The target is a bacterial YpoC-like domain-containing protein, or possibly one domain of it.

Target sequence: MNHQEIIAKMSKLEEALDEYAKQRKIGRDASVTLLDEYYNLLIRYFNVINEVENYRLVTQESLRIVPFNIDERFAYIETRKHHYMGYQQMKTLKSELVKMYAAYRARHRLS

Its binding site spans helices and neighbouring loops, and is met by the second and third helices of a 75-residue minibinder.

Starting binder sequence: SVVDEVVRIFREMAEAIYADPSLSEREYHKKIIRAELTALDIFPKRMGGKDDQDAEMEQYRRVMELGREFIRRRQ

Co-folded model of the target and the binder:
Amino acid sequence: MNHQEIIAKMSKLEEALDEYAKQRKIGRDASVTLLDEYYNLLIRYFNVINEVENYRLVTQESLRIVPFNIDERFAYIETRKHHYMGYQQMKTLKSELVKMYAAYRARHRLS
Amino acid sequence: SVVDEVVRIFREMAEAIYADPSLSEREYHKKIIRAELTALDIFPKRMGGKDDQDAEMEQYRRVMELGREFIRRRQ
């Protein structure tokens, strides 16, 4: 699955999850399954854009696209991904990664 | 309110970070993000009804907006 397909799937999940959030039902019913899928896609996206199979098995210096505080942010998310705060942190991180990857691609096409 | 108190605590942390002249731009940014995560964990999320998730939503919005303002102050 390429990076565009991952983001498309995440955006589709956001449509459903944002509706759960509007109803104050994050962490309830089917939203738990959707949050797990969203989390797995976020991790896959991070691996794909860094061209690694698993970021935890390589040194951080070999990763090209690393947001500030990534270890702290993943740790926060892992314990809260079924709560509203965890979902919002995942969306924030996804948005940041998309922007960082777009900038990375632009720089390497120009250089 | 709980939300007001979380925001106040975050602002206090962020002001102290802003006032530290020894921080590089990178260190400053990282400390603000850490303060955001700390503030958003002060009062644990409840498994309660609509009012609890309303508070979570407002808390997130206000802390993250204020954090963005502090990051912009050093740009």
């Amino acid at each position: 699955m390429n990076h565009q397909e991952i983001i498309a799937k995440m955006s589709k999940l956001e449509e459903a999850l944002d509706e759960y959030a509007k109803q104050r039902k994050i962490g309830r019913d089917a939203s738990v399954t959707l949050l797990d899928e969203y989390y797995n896609l976020l991790i896959r996206y991070f691996n794909v854009i860094n061209e690694v199979e698993n970021y935890r098995l390589v040194t951080q210096e070999s990763l090209r696209i690393v947001p500030f505080n990534i270890d702290e942010r993943f740790a926060y998310i892992e314990t809260r991904k079924h709560h509203y705060m965890g979902y919002q942190q995942m969306k924030t991180l996804k948005s940041e990664l998309v922007k960082m990857y777009a900038a990375y691609r632009a720089r390497h096409r120009l250089s | 309110s709980v939300v007001d108190e979380v925001v106040r605590i975050f602002r206090e942390m962020a002001e102290a970070i802003y006032a530290d002249p020894s921080l590089s731009e990178r260190e400053y940014h990282k400390k603000i993000i850490r303060a955001e995560l700390t503030a958003l964990d002060i009062f644990p999320k409840r498994m309660g009804g609509k009012d609890d998730q309303d508070a979570e939503m407002e808390q997130y919005r206000r802390v993250m907006e204020l954090g963005r303002e502090f990051i912009r102050r050093r740009q």

Binder helix 2 lies along target residues F68, N69, E72, R73, Y76 and R80. Helix 3 meets the target's R24 to I26 loop and the stretch from Y84 to T92.

All structures and effects on binding described here are computed, not measured in a laboratory. Each variant makes one swap in the incumbent, the best binder so far, and is judged against it.

## Variant 1: position 33

Is I to E at position 33 of the binder worth making?

Probably not; binding is predicted to fall. I33, on helix 2, rests against the target's N69 and R73. Glutamate gives up that packing and brings its negative charge near the target's E96, where repulsion probably adds to the cost.

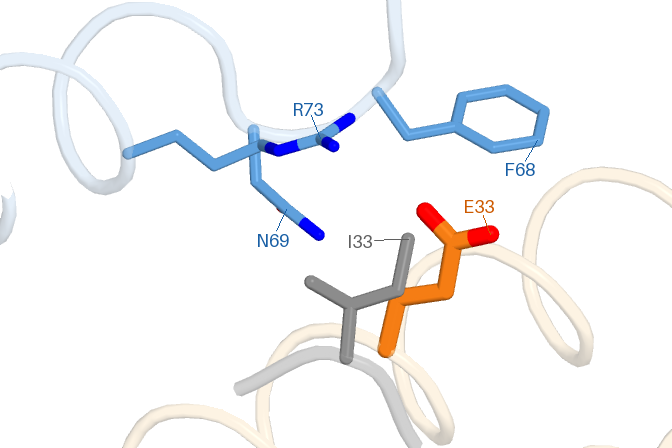
I to E at position 33, with the old side chain in gray, the new one in orange, and target residues F68, N69 and R73 in blue. Each close-up shows one of several predicted models, with close polar atoms joined by dashes; some don't hold up in repeat predictions, and the text doesn't count them.

## Variant 2: position 34

True or false: R to I at position 34 makes a weaker binder?

True, it is predicted to be far weaker. R34, on helix 2, forms a salt bridge with the target's E72. Isoleucine offers this polar patch neither charge nor hydrogen bonds, which may be why the variant cannot be placed reliably on the target.

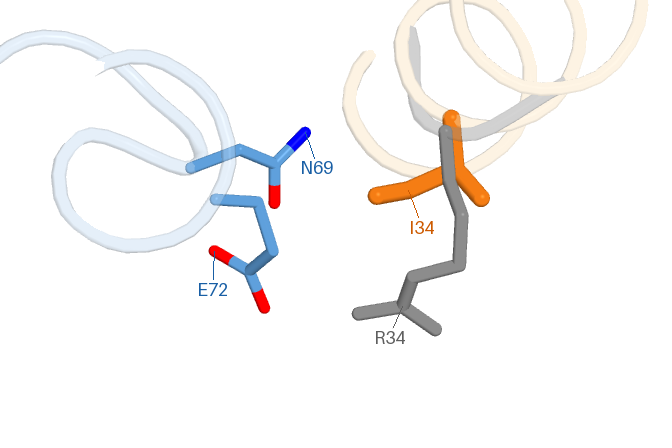
R to I at position 34, beside target residues N69 and E72.

## Variant 3: position 54

Should D to L at position 54 count as a gain-of-binding swap?

No, a large loss is predicted. D54, on helix 3, lies against the target's R24 and pairs with its charge. Leucine keeps the touch but cannot form the salt bridge. The binder's M57 also loses R24, suggesting that the charge pair holds this arginine in place.

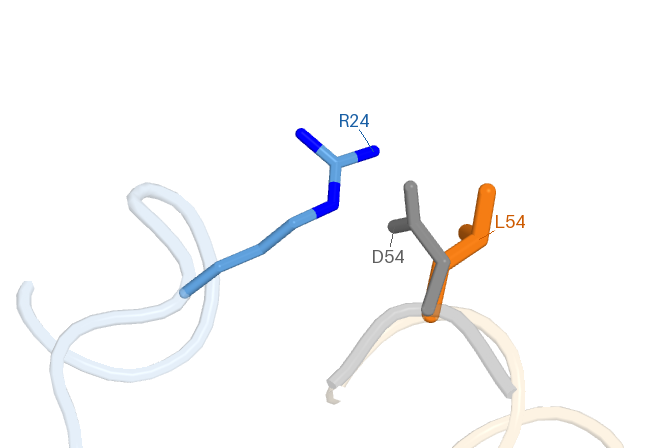
D to L at position 54, beside target residue R24.

## Variant 4: position 37

What does L to F at position 37 do to affinity for the target?

It lowers predicted affinity sharply. L37, on helix 2, nestles among the target's E72, R73 and Y76, and phenylalanine meets the same residues. Elsewhere contacts shift: binder E56 gains a salt bridge to target R80, while binder K30 and L40 stop packing against target N69 and M85, respectively. The larger ring may nudge the binder out of its seat.

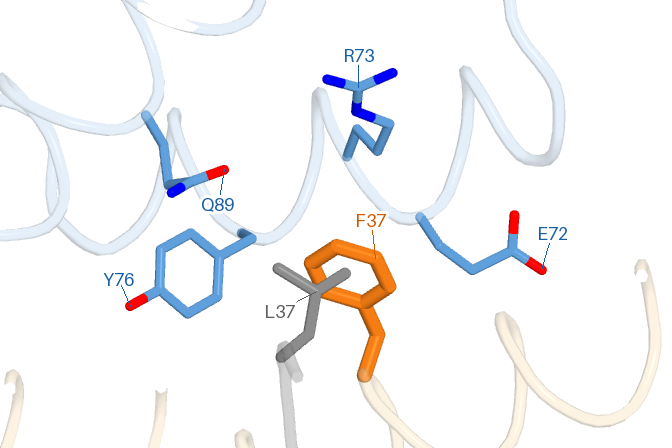
L to F at position 37, among target residues E72, R73, Y76 and Q89.

## Variant 5: position 54

A quick check on D to S at position 54: gain, loss or wash?

A large predicted loss. Serine only grazes the target's R24, the salt bridge disappears, and binder Q53 loses its hydrogen bond to the target's K25 backbone. Since a small polar residue fails as leucine does, the negative charge is probably what matters.

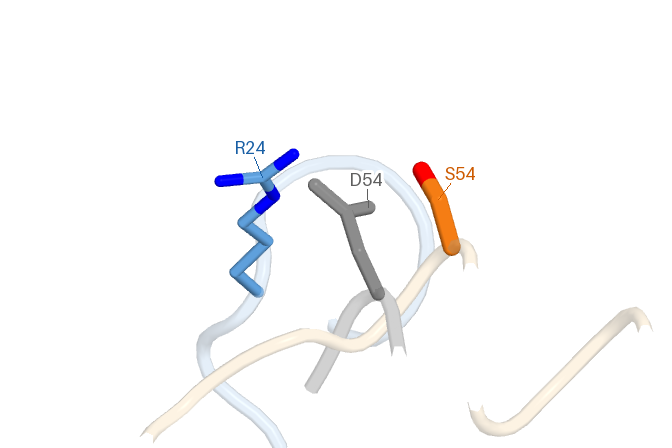
D to S at position 54, next to target residue R24.

## Variant 6: position 33

True or false: I to S at position 33 costs the binder some of its binding?

True, and the predicted cost is large. No dependable bound arrangement emerges. Serine is probably too small and polar to replace isoleucine against the target's N69 and R73.

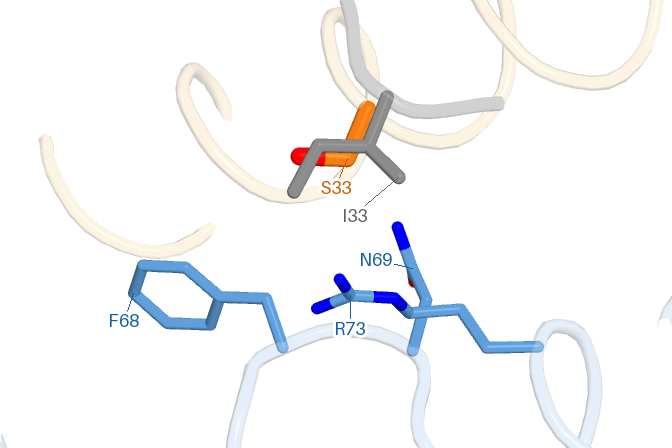
I to S at position 33, with target residues F68, N69 and R73.

## Variant 7: position 60

Consider Y to L at position 60. Is it worth it?

Probably not; binding is predicted to fall steeply. Y60, on helix 3, contacts the target's Y84, M85, Q88 and Q89, and hydrogen-bonds to T92 and the Q88 backbone. With leucine, the binder's placement becomes uncertain. Both the broad ring and its hydroxyl are gone, so their contributions cannot be separated.

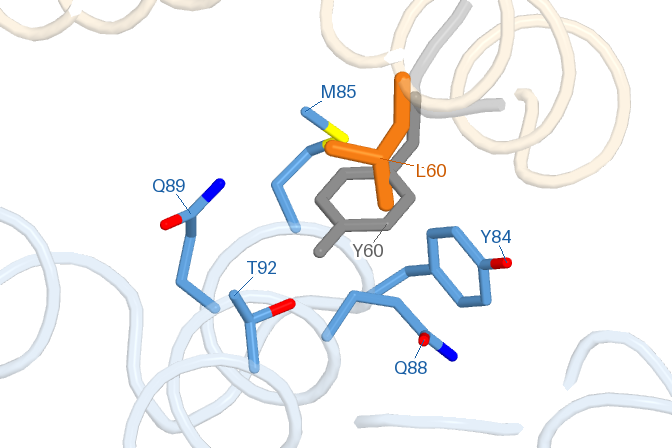
Y to L at position 60, among target residues Y84, M85, Q88, Q89 and T92.

## Variant 8: position 37

True or false: L to R at position 37 weakens the binder's hold on the target?

True, the predicted hold is much weaker, with no trustworthy model of the complex. Although the target's E72 is nearby, a long, charged arginine probably fits poorly in leucine's space and may be repelled by the target's R73.

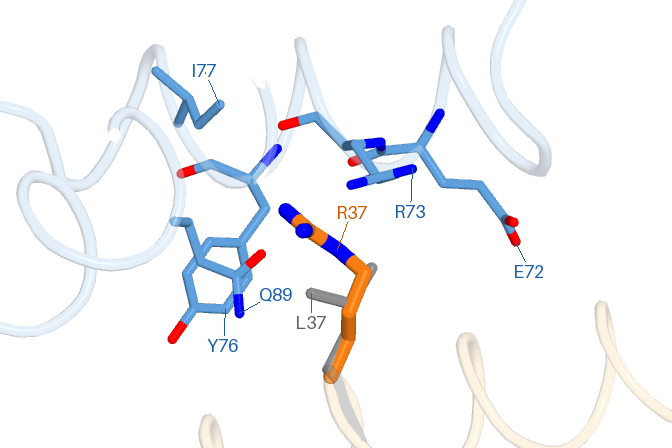
L to R at position 37, overlaid on the incumbent's pose, with target residues E72, R73, Y76, I77 and Q89.

## Variant 9: position 26

Does R to E at position 26 qualify as a gain-of-binding swap?

Yes, it is predicted to gain binding, and this variant becomes the incumbent. Both side chains lean on the target's F68 from helix 2, so the contacts do not explain the gain. One possibility is that a negative charge better suits a site rich in arginine.

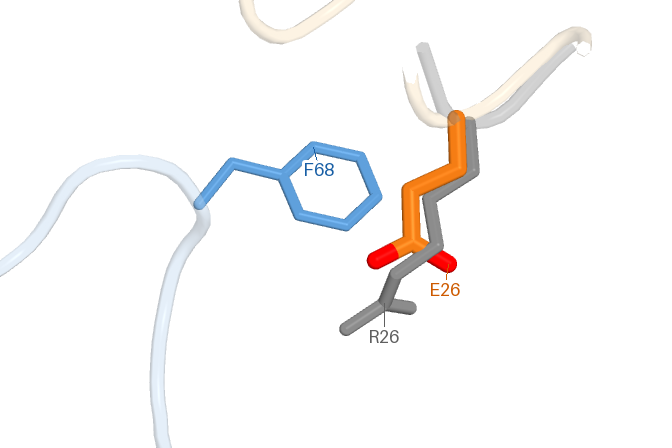
R to E at position 26, beside target residue F68.

## Variant 10: position 37

How does L to S at position 37 affect affinity?

Predicted affinity drops a long way, and the binder has no convincing position on the target. Serine probably leaves a gap where leucine covers the target's Y76 ring and the carbon chains of E72 and R73.

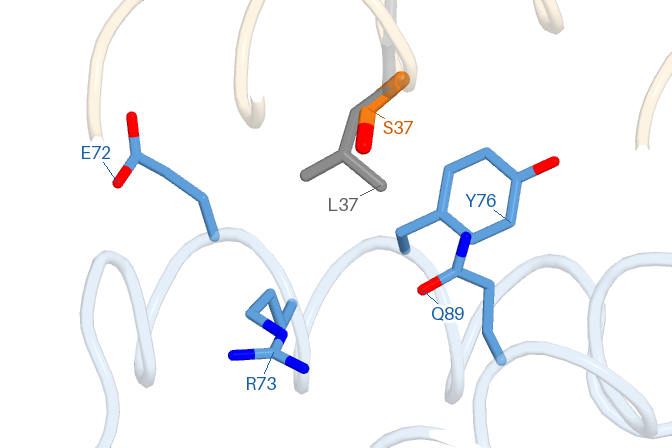
L to S at position 37, overlaid on the incumbent's pose, with target residues E72, R73, Y76 and Q89.

## Variant 11: position 53

Is Q to I at position 53 a gain, a loss or a wash?

A loss, predicted to be large. In the incumbent, Q53 reaches from helix 3 to hydrogen-bond with the target's backbone at R24 and I26. Isoleucine still touches R24, but it leaves I26 and has no amide to make those bonds, which likely accounts for the drop.

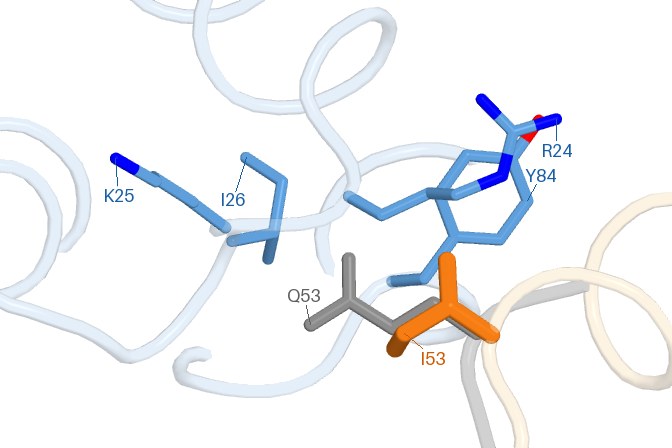
Q to I at position 53, with target residues R24, K25, I26 and Y84.

## Variant 12: position 53

True or false: Q to G at position 53 gives up some binding?

True, much of the predicted binding is lost. Glycine makes neither hydrogen bond to the target's loop and scarcely reaches R24. Its flexibility may also loosen helix 3, though the missing bonds are the explanation it shares with isoleucine.

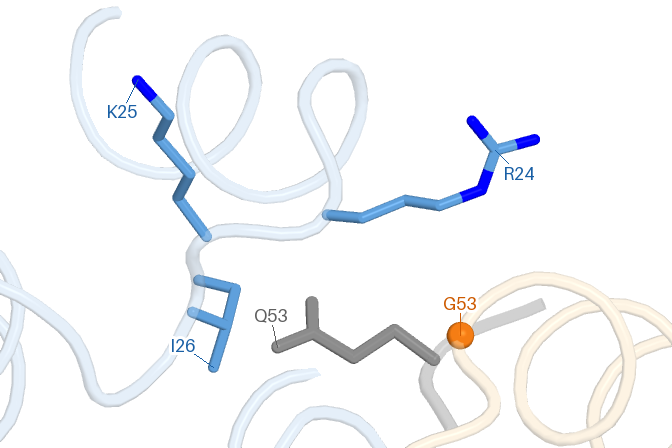
Q to G at position 53, beside target residues R24, K25 and I26.

## Variant 13: position 56

Would E to R at position 56 be worthwhile?

Probably not; a steep fall in binding is predicted. E56, on helix 3, sits against the target's Y84 and M85, whereas the arginine variant cannot be positioned with confidence. Its extra length, or a positive charge near the target's R80, could be responsible.

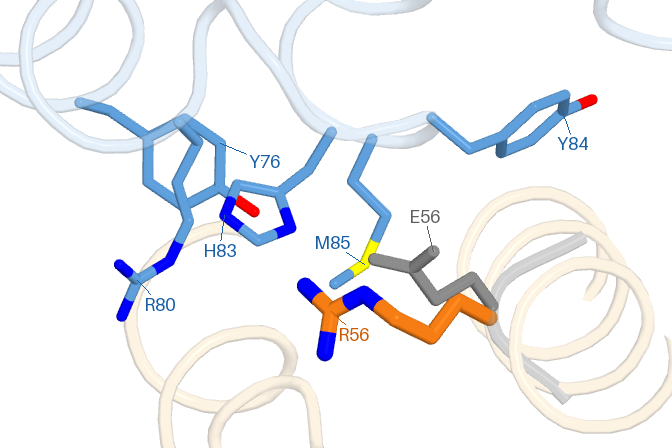
E to R at position 56, overlaid on the incumbent's pose, with target residues Y76, R80, H83, Y84 and M85.

## Variant 14: position 37

True or false: L to T at position 37 yields a weaker binder?

True, the prediction is far weaker, and the bound arrangement is unresolved. Threonine is shorter and more polar than leucine, and probably cannot fill the space among the target's E72, R73 and Y76. With larger, smaller and charged replacements all faring badly, leucine's particular shape appears to matter.

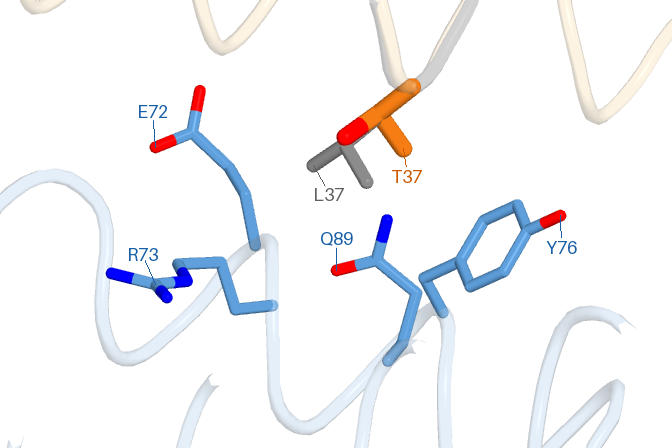
L to T at position 37, overlaid on the incumbent's pose, with target residues E72, R73, Y76 and Q89.

## Variant 15: position 44

Should P to V at position 44 be considered a gain-of-binding swap?

Yes, a gain is predicted, and valine joins E26 in the new incumbent. Like proline, it rests on the target's R80. Around it, binder D41 and F43 gain packing against target Y76 and M85, respectively, and binder E56 bonds to the target's Y84 backbone, although binder L40 loses a backbone hydrogen bond to Y76. Proline disrupts helices, so removing it may let helix 2 settle more favorably.

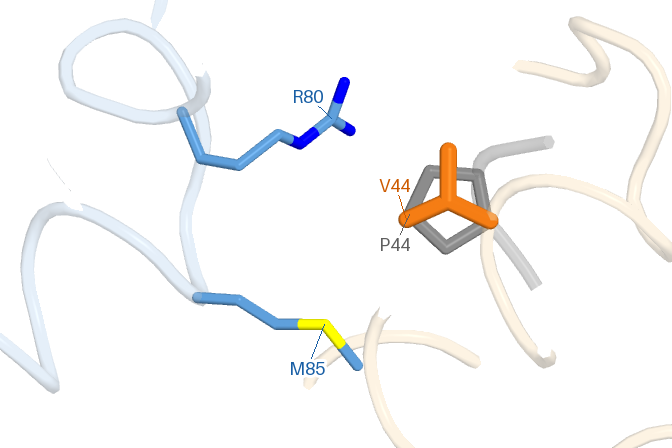
P to V at position 44, with target residues R80 and M85.

## Variant 16: position 40

What happens to affinity with L to V at position 40?

It is predicted to fall greatly. Both residues touch the target's Y76 and M85 from helix 2, but with valine, binder L37 loses target R73, D41 loses Y76, and Q59 loses M85. The shorter side chain, branched close to the backbone, may disturb how its neighbours sit.

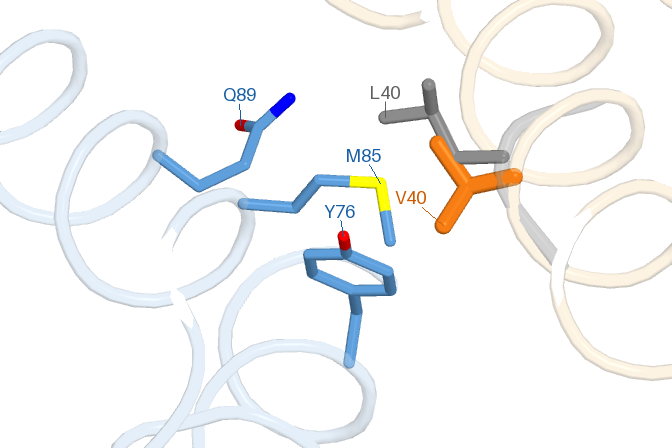
L to V at position 40, with target residues Y76, M85 and Q89.

## Variant 17: position 34

Gain, loss or wash: which is R to N at position 34?

A predicted wash, so the incumbent stays. The salt bridge to the target's E72 gives way to a hydrogen bond with its N69. Set beside the isoleucine result, this suggests that a polar contact can suffice without the charge, though the two swaps are made in different incumbents.

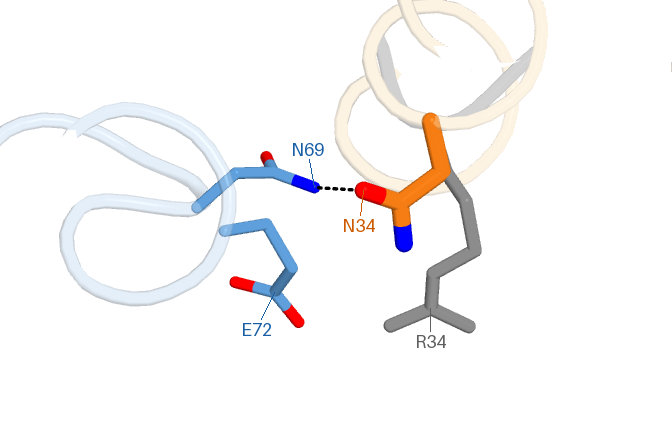
R to N at position 34, beside target residues N69 and E72.

## Variant 18: position 33

True or false: I to L at position 33 sacrifices some binding?

False; predicted binding is about the same, and the incumbent keeps isoleucine. Leucine holds on to the target's N69 and trades R73 for F68. A hydrophobic side chain of similar size seems to serve about as well.

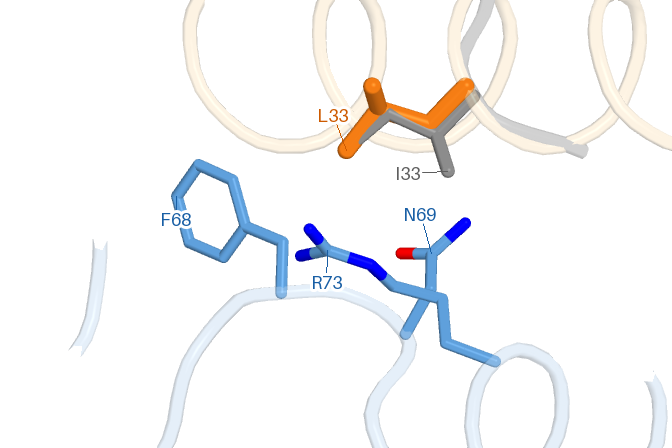
I to L at position 33, with target residues F68, N69 and R73.

## Variant 19: position 33

Is I to S at position 33 worth making now that the binder carries E26 and V44?

Probably not; binding is predicted to fall, and the incumbent stands. Serine loses the target's R73 and only brushes N69, while binder K30 also stops packing against N69. The loss is milder than in the starting design, perhaps because the improved interface better tolerates a local gap.

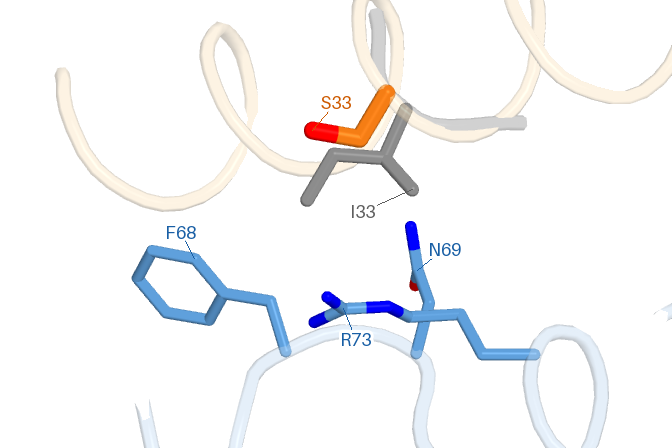
I to S at position 33, near target residues F68, N69 and R73.

## The best design and what the target wants

The best design is variant 15, which combines R to E at position 26 with P to V at position 44. It is predicted to bind far better than the start, and its interface is modelled with confidence.

Final binder sequence: SVVDEVVRIFREMAEAIYADPSLSEEEYHKKIIRAELTALDIFVKRMGGKDDQDAEMEQYRRVMELGREFIRRRQ

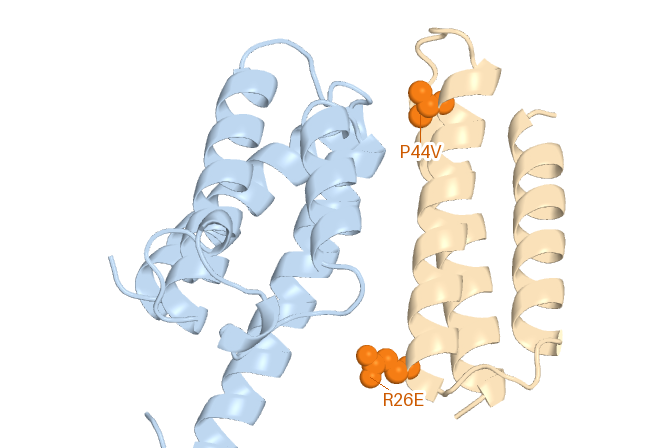
The final complex, with the target in pale blue, the binder in pale orange, and the changed side chains E26 and V44 as orange spheres.

On binder helix 2, the predictions favor a closely fitted hydrophobic strip: isoleucine or leucine at 33 by the target's N69, and leucine at both 37 and 40 around its Y76. They also favor glutamate over arginine at 26, valine over proline at 44, and a side chain able to make a polar contact at 34.

On helix 3, they favor glutamine at 53 to bond with the target's loop backbone, aspartate at 54 to pair with its R24, glutamate over arginine at 56, and tyrosine at 60 to pack broadly and bond with its T92.

The changes to avoid, by these predictions, are serine or glutamate at 33, resizing the leucines at 37 and 40, positive charge at 37 or 56, and purely aliphatic side chains at 34, 53, 54 or 60. Trimming 53 or 54 to a small residue is disfavored too, probably because the target's loop needs hydrogen bonds and a matching charge within reach.